A minibinder for an ASCH domain-containing protein

The target is an ASCH domain-containing protein from the Terrabacteria group, possibly a single domain of it: MRFTMEYWPGIADGSVTVAFRRWKRPTVVAGRTYRTGGGRVEVLDVSATNPDRISRRDVSRTGHPSADDIREQLRGEPDWPVYRVEFRYIDEPDPRDVLAHSADLSAADREEIDRRLARFDSVSKYGPWTRETLHLIARYPETRAPDLAAMVGRETRPFKLDVRKLKDLGLTLSFNPGYRLSPRGAAYLEVPYQPGASKPPGPKPAGSEPAGSDRN

The starting design is a minibinder of 69 residues: MTLKEKAKLTKAFLKFSEDNYNDDIIDNLYEADMEDEDITDKQIVFSFKHIMKTEQGRKYFKNFLKSLK

Modelled complex:
Amino acid sequence: MRFTMEYWPGIADGSVTVAFRRWKRPTVVAGRTYRTGGGRVEVLDVSATNPDRISRRDVSRTGHPSADDIREQLRGEPDWPVYRVEFRYIDEPDPRDVLAHSADLSAADREEIDRRLARFDSVSKYGPWTRETLHLIARYPETRAPDLAAMVGRETRPFKLDVRKLKDLGLTLSFNPGYRLSPRGAAYLEVPYQPGASKPPGPKPAGSEPAGSDRN
Amino acid sequence: MTLKEKAKLTKAFLKFSEDNYNDDIIDNLYEADMEDEDITDKQIVFSFKHIMKTEQGRKYFKNFLKSLK
């Protein structure tokens, strides 16, 4: 569920808690968490709704100035249902960052990582990539994504999206530029952890200032 | 500059930033603005204005301008 930047401060300060989306089918599930540019949100409810009957209260919770503005910005085919999505900002530590710093891997942890990486490799139309990418990051820490991608003959954006899948397992940390193995990733590969000289990774530069602004 | 020209410049800046930076704000901004085929020129320019309110955003834009030489 995407939000343009104008809604990010309101998501982060809790004033934006409702969104309307025209989808062929729901793309989010109640009880699940999702990452947005305004931070992490928990979806509380997803229901089909009539966009011609949007309440004044709901309008105020979307960050839109009016119900007409909401309707004008709905996308997709006109015959697709409109969903009201209710959500809340998550002001708790990101579990992905906590996981990344958990280096004491049990046999069960290793088996789960193996399973998840095998799944990523099996569904890739370009072949296995996960272990190659982890080793590439280990060898070339904090190297620009285009340069890493070129070393494995890939386009930058698809490569960055694939590294994010490894980050979601807690195996990598993001830097400007490039990446490092996390403590968990280093433990998984059985290589020494080599911390960077820069500040801890994660959403802190942008997501740590959610109180109605993105640092202005 | 026209709205259309500002939006085009902003898209070039976001592309440059996506290639060079991996922080969550740049990654999410690229997904929100560059991967949305229905996004308007006004929404793109609004994103630029918000980025420029931050010290980090101004630094990124300065680096983008250097890259145009």

The site on the target has a basic helical stretch bearing R157, K160 and R164, a more hydrophobic patch around M5 and W8, and a segment from S174 to Y179 that offers hydrogen bonds. The starting binder meets the basic stretch with acidic residues from its first two helices, rests helices 2 and 3 against the hydrophobic patch, and reaches the hydrogen-bonding segment mainly through the loop after helix 1. All structures and binding effects described here are inferred by computation rather than measured. Each variant is made from the current lead and compared with it, beginning with the starting design.

The first variant combines N20->A, N22->W and D38->E. Binder N20, in helix 1, hydrogen bonds to target R144. The loop residue N22 bonds to target K160 and Y179 and to the backbone of F175 and G178, while D38, in another binder loop, only grazes target R75. Bearing these substitutions, the binder is predicted to bind far less strongly, and it has no reliable placement on the target. Tryptophan cannot reproduce the bonding of a small amide, which makes position 22 a likely cause, although the edits are not tested separately.

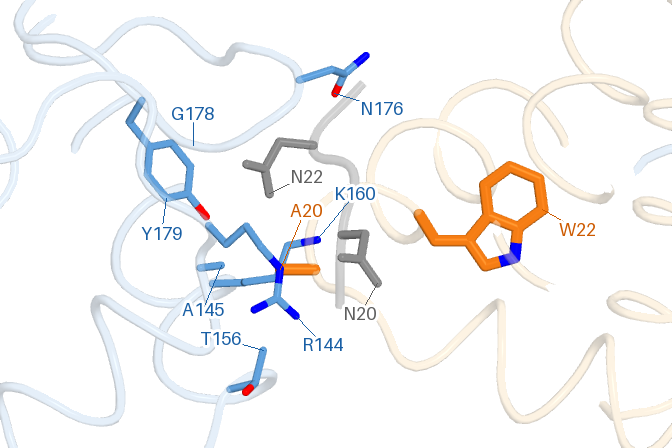
N22->W and N20->A laid onto the earlier pose near target R144, K160, N176 and Y179, with old side chains gray, new ones orange and target residues blue. Throughout, dashed lines are the polar contacts of just the one model drawn; a bond that most other predictions lack is treated as absent in the text.

The edit D24->E lengthens an acidic side chain in binder helix 2 that forms a salt bridge with target K167. The predicted effect is a large reduction in binding. No dependable bound structure emerges to explain it. Since the charge is conserved, side-chain length or geometry seems to matter in this setting.

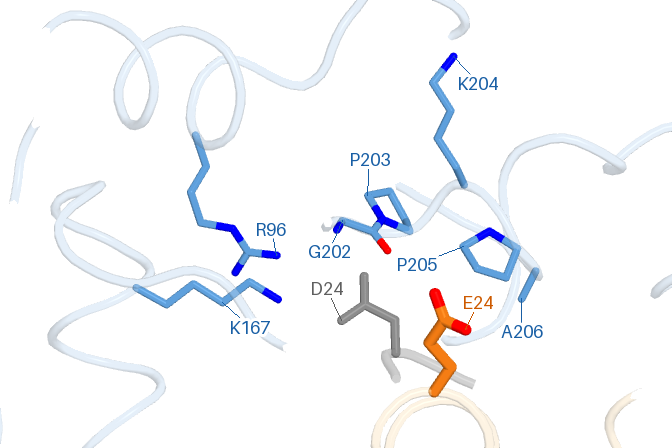
D24->E laid onto the earlier pose, with target residues including R96 and K167.

The next variant carries E31->D, Q43->N and K53->W. Binder E31, in helix 2, pairs with target R157 and R164 and bonds through its backbone to R2. In binder helix 3, Q43 hydrogen bonds to target R75, and K53 has no lasting partner. Following these edits, the complex is predicted to be less stable, and its arrangement is uncertain. The shortened side chains may fall short of their partners, but the added tryptophan could also contribute.

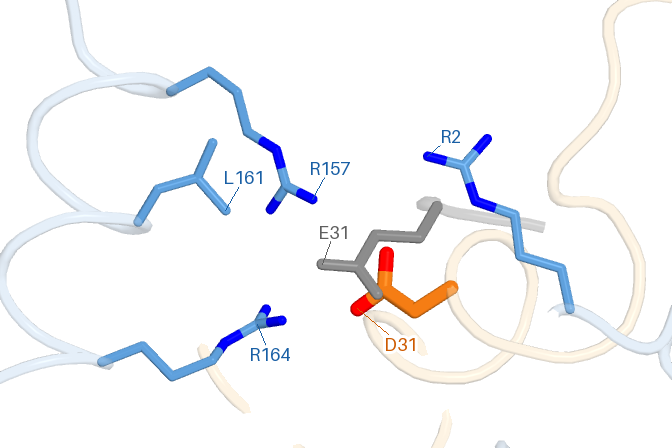
E31->D laid onto the earlier pose, with target R2, R157, L161 and R164.

With L29->Y, an aromatic ring replaces a helix 2 leucine that rests against target M5. The binder's computed affinity holds roughly steady, and the starting design remains the current lead. The tyrosine only brushes target M5 and W8. The binder also shifts, so that its I25 leaves target W8 and its E31 loses the salt bridge to target R157. There appears to be room for the ring, but little benefit from it in this pose.

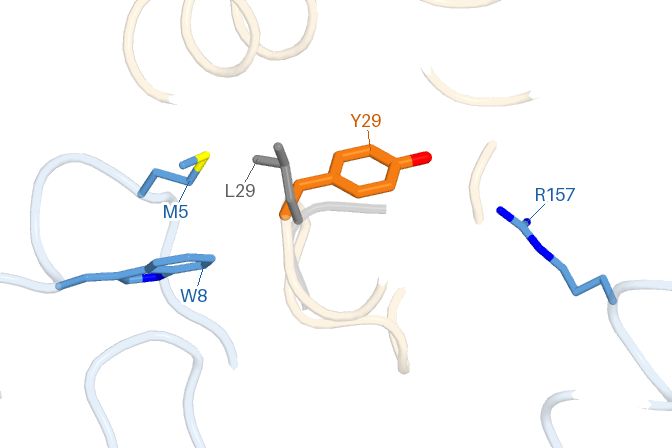
L29->Y, with target M5, W8 and R157.

The edit D24->L replaces the binder aspartate paired with target K167 by a branched hydrocarbon. Following this edit, the binder is expected to bind far less tightly. Its position on the target cannot be assigned with confidence. Leucine cannot form a salt bridge, and it is plausibly a poor neighbor for this charged surface.

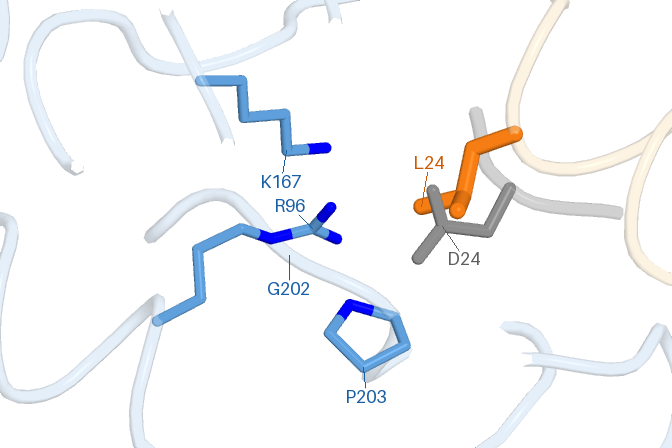
D24->L laid onto the earlier pose, with target R96 and K167.

Another variant joins D24->Y, D33->L and F46->Y. Binder D24 pairs with target K167, D33 in the same helix lightly touches target T4, and F46 in helix 3 lies against target E6. With these substitutions, the binder is predicted to bind much less strongly, and no trustworthy pose results. The earlier edits at position 24 make that change a natural suspect, though the other two cannot be excluded.

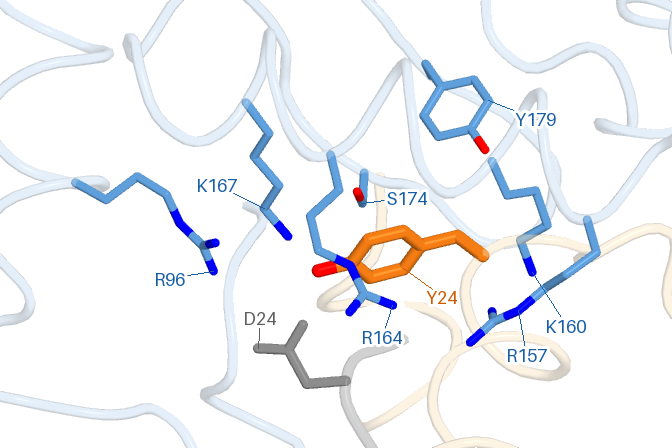
D24->Y laid onto the earlier pose, with target residues including R96, K160, K167 and Y179.

The edit L29->N puts a polar amide where the binder's leucine meets target M5. The prediction is reduced binding, with no well-defined bound arrangement. Since tyrosine is tolerated here, the position probably needs a substantial nonpolar surface facing the methionine, which asparagine lacks.

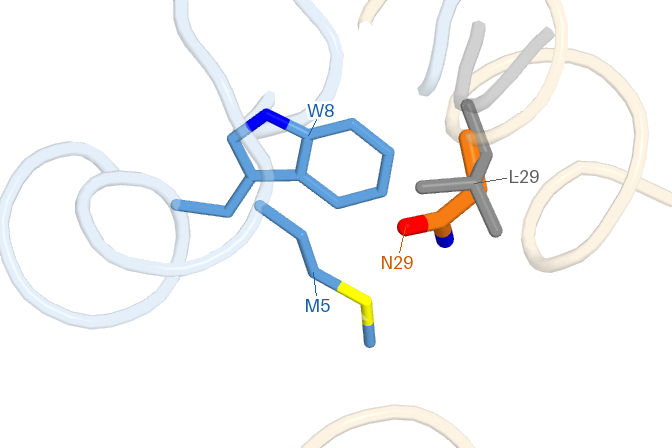
L29->N, with target M5 and W8.

In the binder loop after helix 2, D36->A removes a carboxylate that pairs with target R75. Following this edit, the modelled complex is less stable. Loss of the salt bridge is the simplest inference, although the pose is too uncertain to confirm it, and a change in loop shape is also possible.

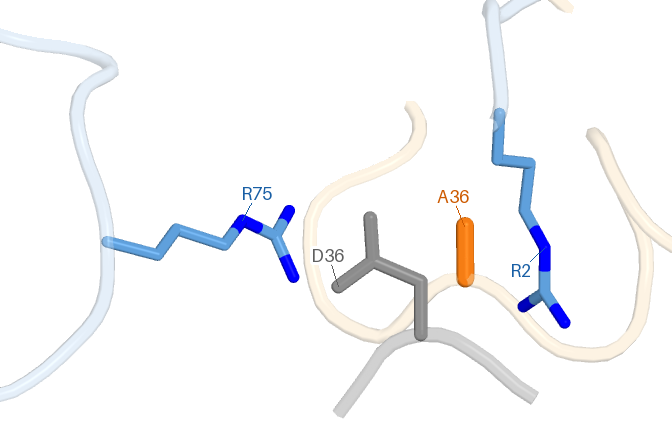
D36->A, with target R2 and R75.

The next variant, still built on the starting design, combines E18->Y, D24->E and L29->Y. Binder E18, in helix 1, lies against target R157 and K160 and forms salt bridges with both. Binder D24 pairs with target K167, and L29 contacts target M5. Through these edits, predicted affinity rises greatly, and the variant becomes the current lead with all three carried forward.

In a shifted pose, binder Y18 lies along target T156, R157 and K160, keeping its backbone hydrogen bond to K160. Binder E24 pairs with target R96, and Y29 settles against target M5 and W8. Binder N22, E35 and H50 gain packing with target S174, R157 and P9, respectively, while binder I25 leaves target W8 and E31 loses its salt bridge to target R157. Alone, D24->E is strongly unfavorable and L29->Y about neutral, so their effects seem to depend on context. Arginine and lysine have long hydrocarbon stems that can support a ring, and Y18 may use them to favor a pose that suits the other two edits.

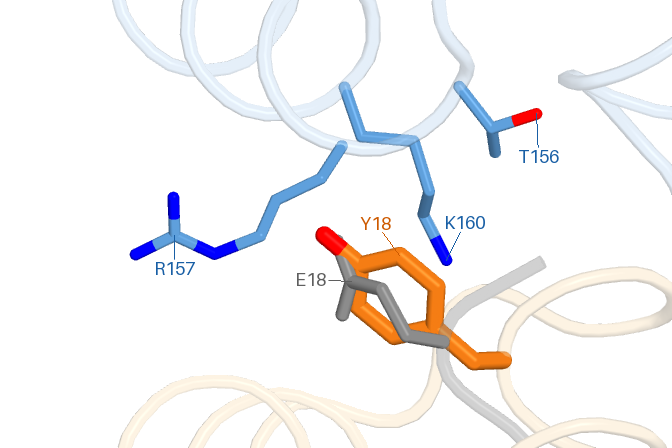
E18->Y, with target T156, R157 and K160.

The edit D19->Q exchanges a helix 1 aspartate, which sits against target P146, for a longer, neutral residue. Following it, the binder is expected to bind less tightly than the current lead. Glutamine still meets the same proline, so the contacts do not explain the loss.

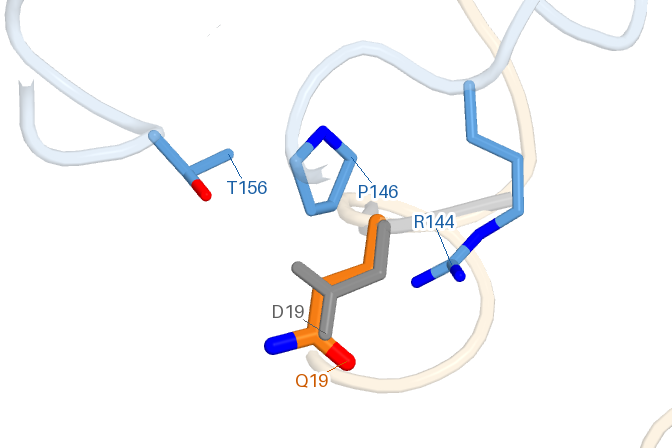
D19->Q, with target R144, P146 and T156.

With Y18->D, a short acid replaces the binder ring that spans target T156, R157 and K160. Bearing this substitution, the binder is predicted to bind far less strongly. The aspartate forms salt bridges with target R157 and K160 and keeps the backbone bond, but the ring's packing is gone. The pose shifts, with binder D27 and E31 also pairing with target R157, and binder Y30 replacing E35 in packing against it. In the predictions, tyrosine outperforms aspartate directly, and glutamate as part of a combination, which suggests that covering this surface matters more than matching its charge.

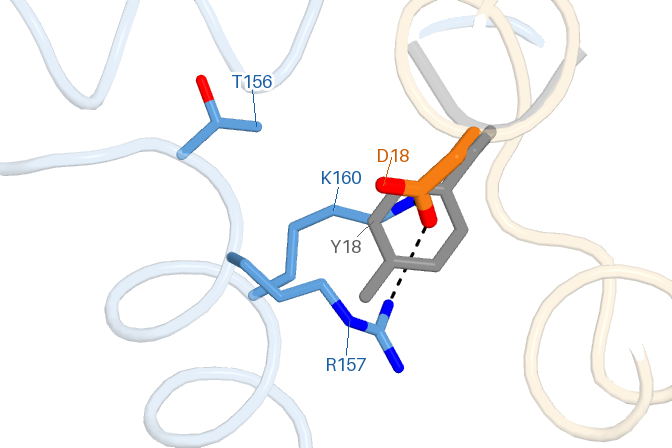
Y18->D, with target T156, R157 and K160.

A further variant carries D27->L, E35->L and E55->D. In binder helix 2, D27 pairs with target K160, and E35 both pairs with and rests against target R157. Binder E55, in helix 4, makes no persistent contact. The predicted result is sharply reduced binding, without a reliable pose. Removing acids that face the basic stretch is the probable cause, though no single edit can be blamed.

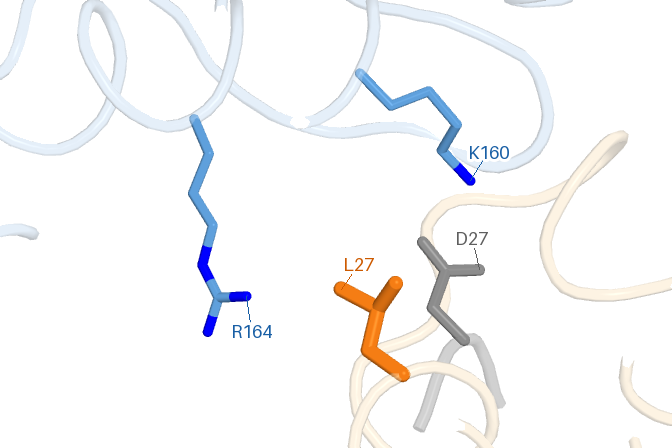
D27->L, with target K160 and R164.

The edits D19->T, N28->T and D33->F come together. Binder D19 contacts target P146, while in helix 2 N28 leans on target W8 and D33 skims target M5. Following these edits, the complex is computed to be less stable. Binder T19 only grazes target R144 and P146, T28 keeps the contact with target W8, and F33 packs against target M5. Elsewhere, binder E31 and M34 gain packing with target L161 and R157, respectively, while binder Y18 and E35 lose theirs with target T156 and R157. A looser fit along helix 1 may outweigh the gains, but the individual effects are unresolved.

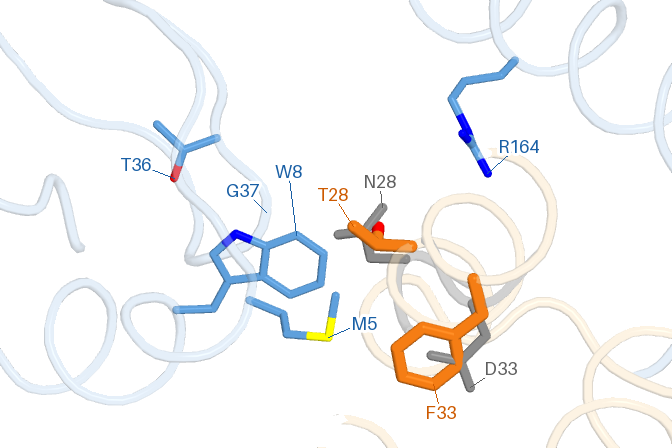
N28->T and D33->F, with target M5, W8, T36 and G37.

In binder helix 4, Y60->F removes the hydroxyl from a tyrosine that hydrogen bonds to target N176. With this modification, predicted affinity rises, and the variant becomes the current lead. The phenylalanine rests against target N176. Binder M34 takes over from E35 in packing against target R157, and binder E24 comes close to the like-charged target D94. A hydroxyl must shed water to bond at an interface, and this one may not repay that cost, though the adjustments elsewhere could also account for the gain.

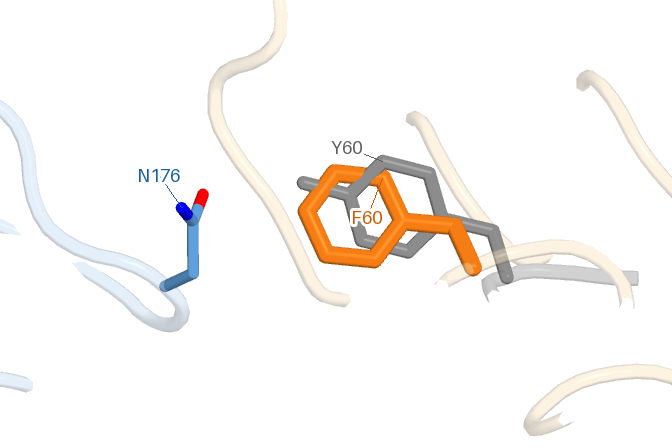
Y60->F, with target N176.

The edit D33->I replaces a helix 2 aspartate at the fringe of target M5. Following it, the binder is expected to bind more tightly, and the edit is kept. Isoleucine also touches the methionine only lightly, and binder D27 loses a salt bridge to target R164, so the contacts offer no clear explanation. Removing a charge beside a hydrophobic patch may help.

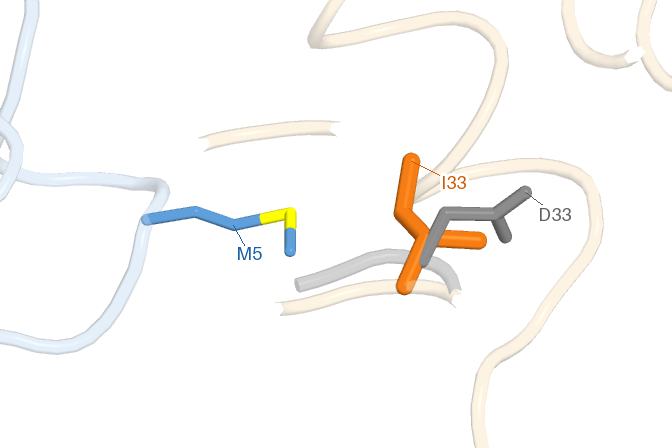
D33->I, with target M5.

The best design overall carries E18->Y, D24->E, L29->Y, D33->I and Y60->F. It is predicted to bind far more strongly than the start, and its interface is modelled with confidence.

Its sequence is: MTLKEKAKLTKAFLKFSYDNYNDEIIDNYYEAIMEDEDITDKQIVFSFKHIMKTEQGRKFFKNFLKSLK

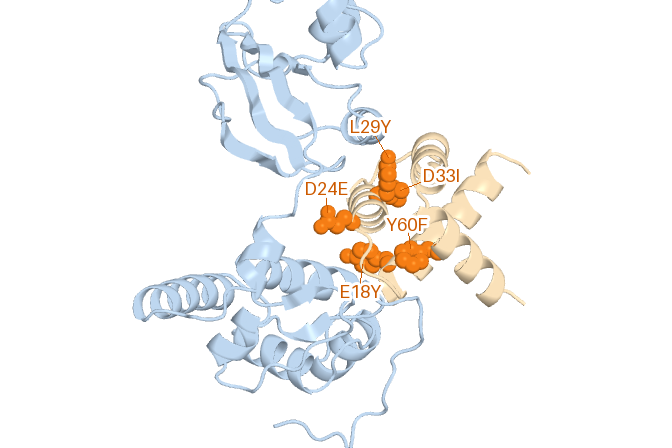
The whole final complex, with the target pale blue, the binder pale orange and the side chains that differ from the start as orange spheres.

Against this target, the predictions favor an aromatic ring at binder position 18, lying across target T156, R157 and K160, with acids nearby: binder D27 for target K160, E31 for target R164 and E24 for target R96. The choice of E24 is supported only alongside Y18 and Y29. The favored designs also keep binder D19 against target P146, N20 bonded to target R144, and the small amide of N22 bonded into the target segment from F175 to Y179. Around target M5, W8 and P9, the modelled interface relies on binder N28, Y29, I39, F46 and H50. At its margins, isoleucine is preferred to aspartate at binder position 33, and phenylalanine to tyrosine at 60.

The predictions disfavor a short acid at binder position 18, glutamine at 19, leucine at 24, a small polar residue at 29 and alanine in place of D36. Combined edits also caution, less directly, against bulk at position 22 and against shortening or removing the acids that face the target's basic stretch.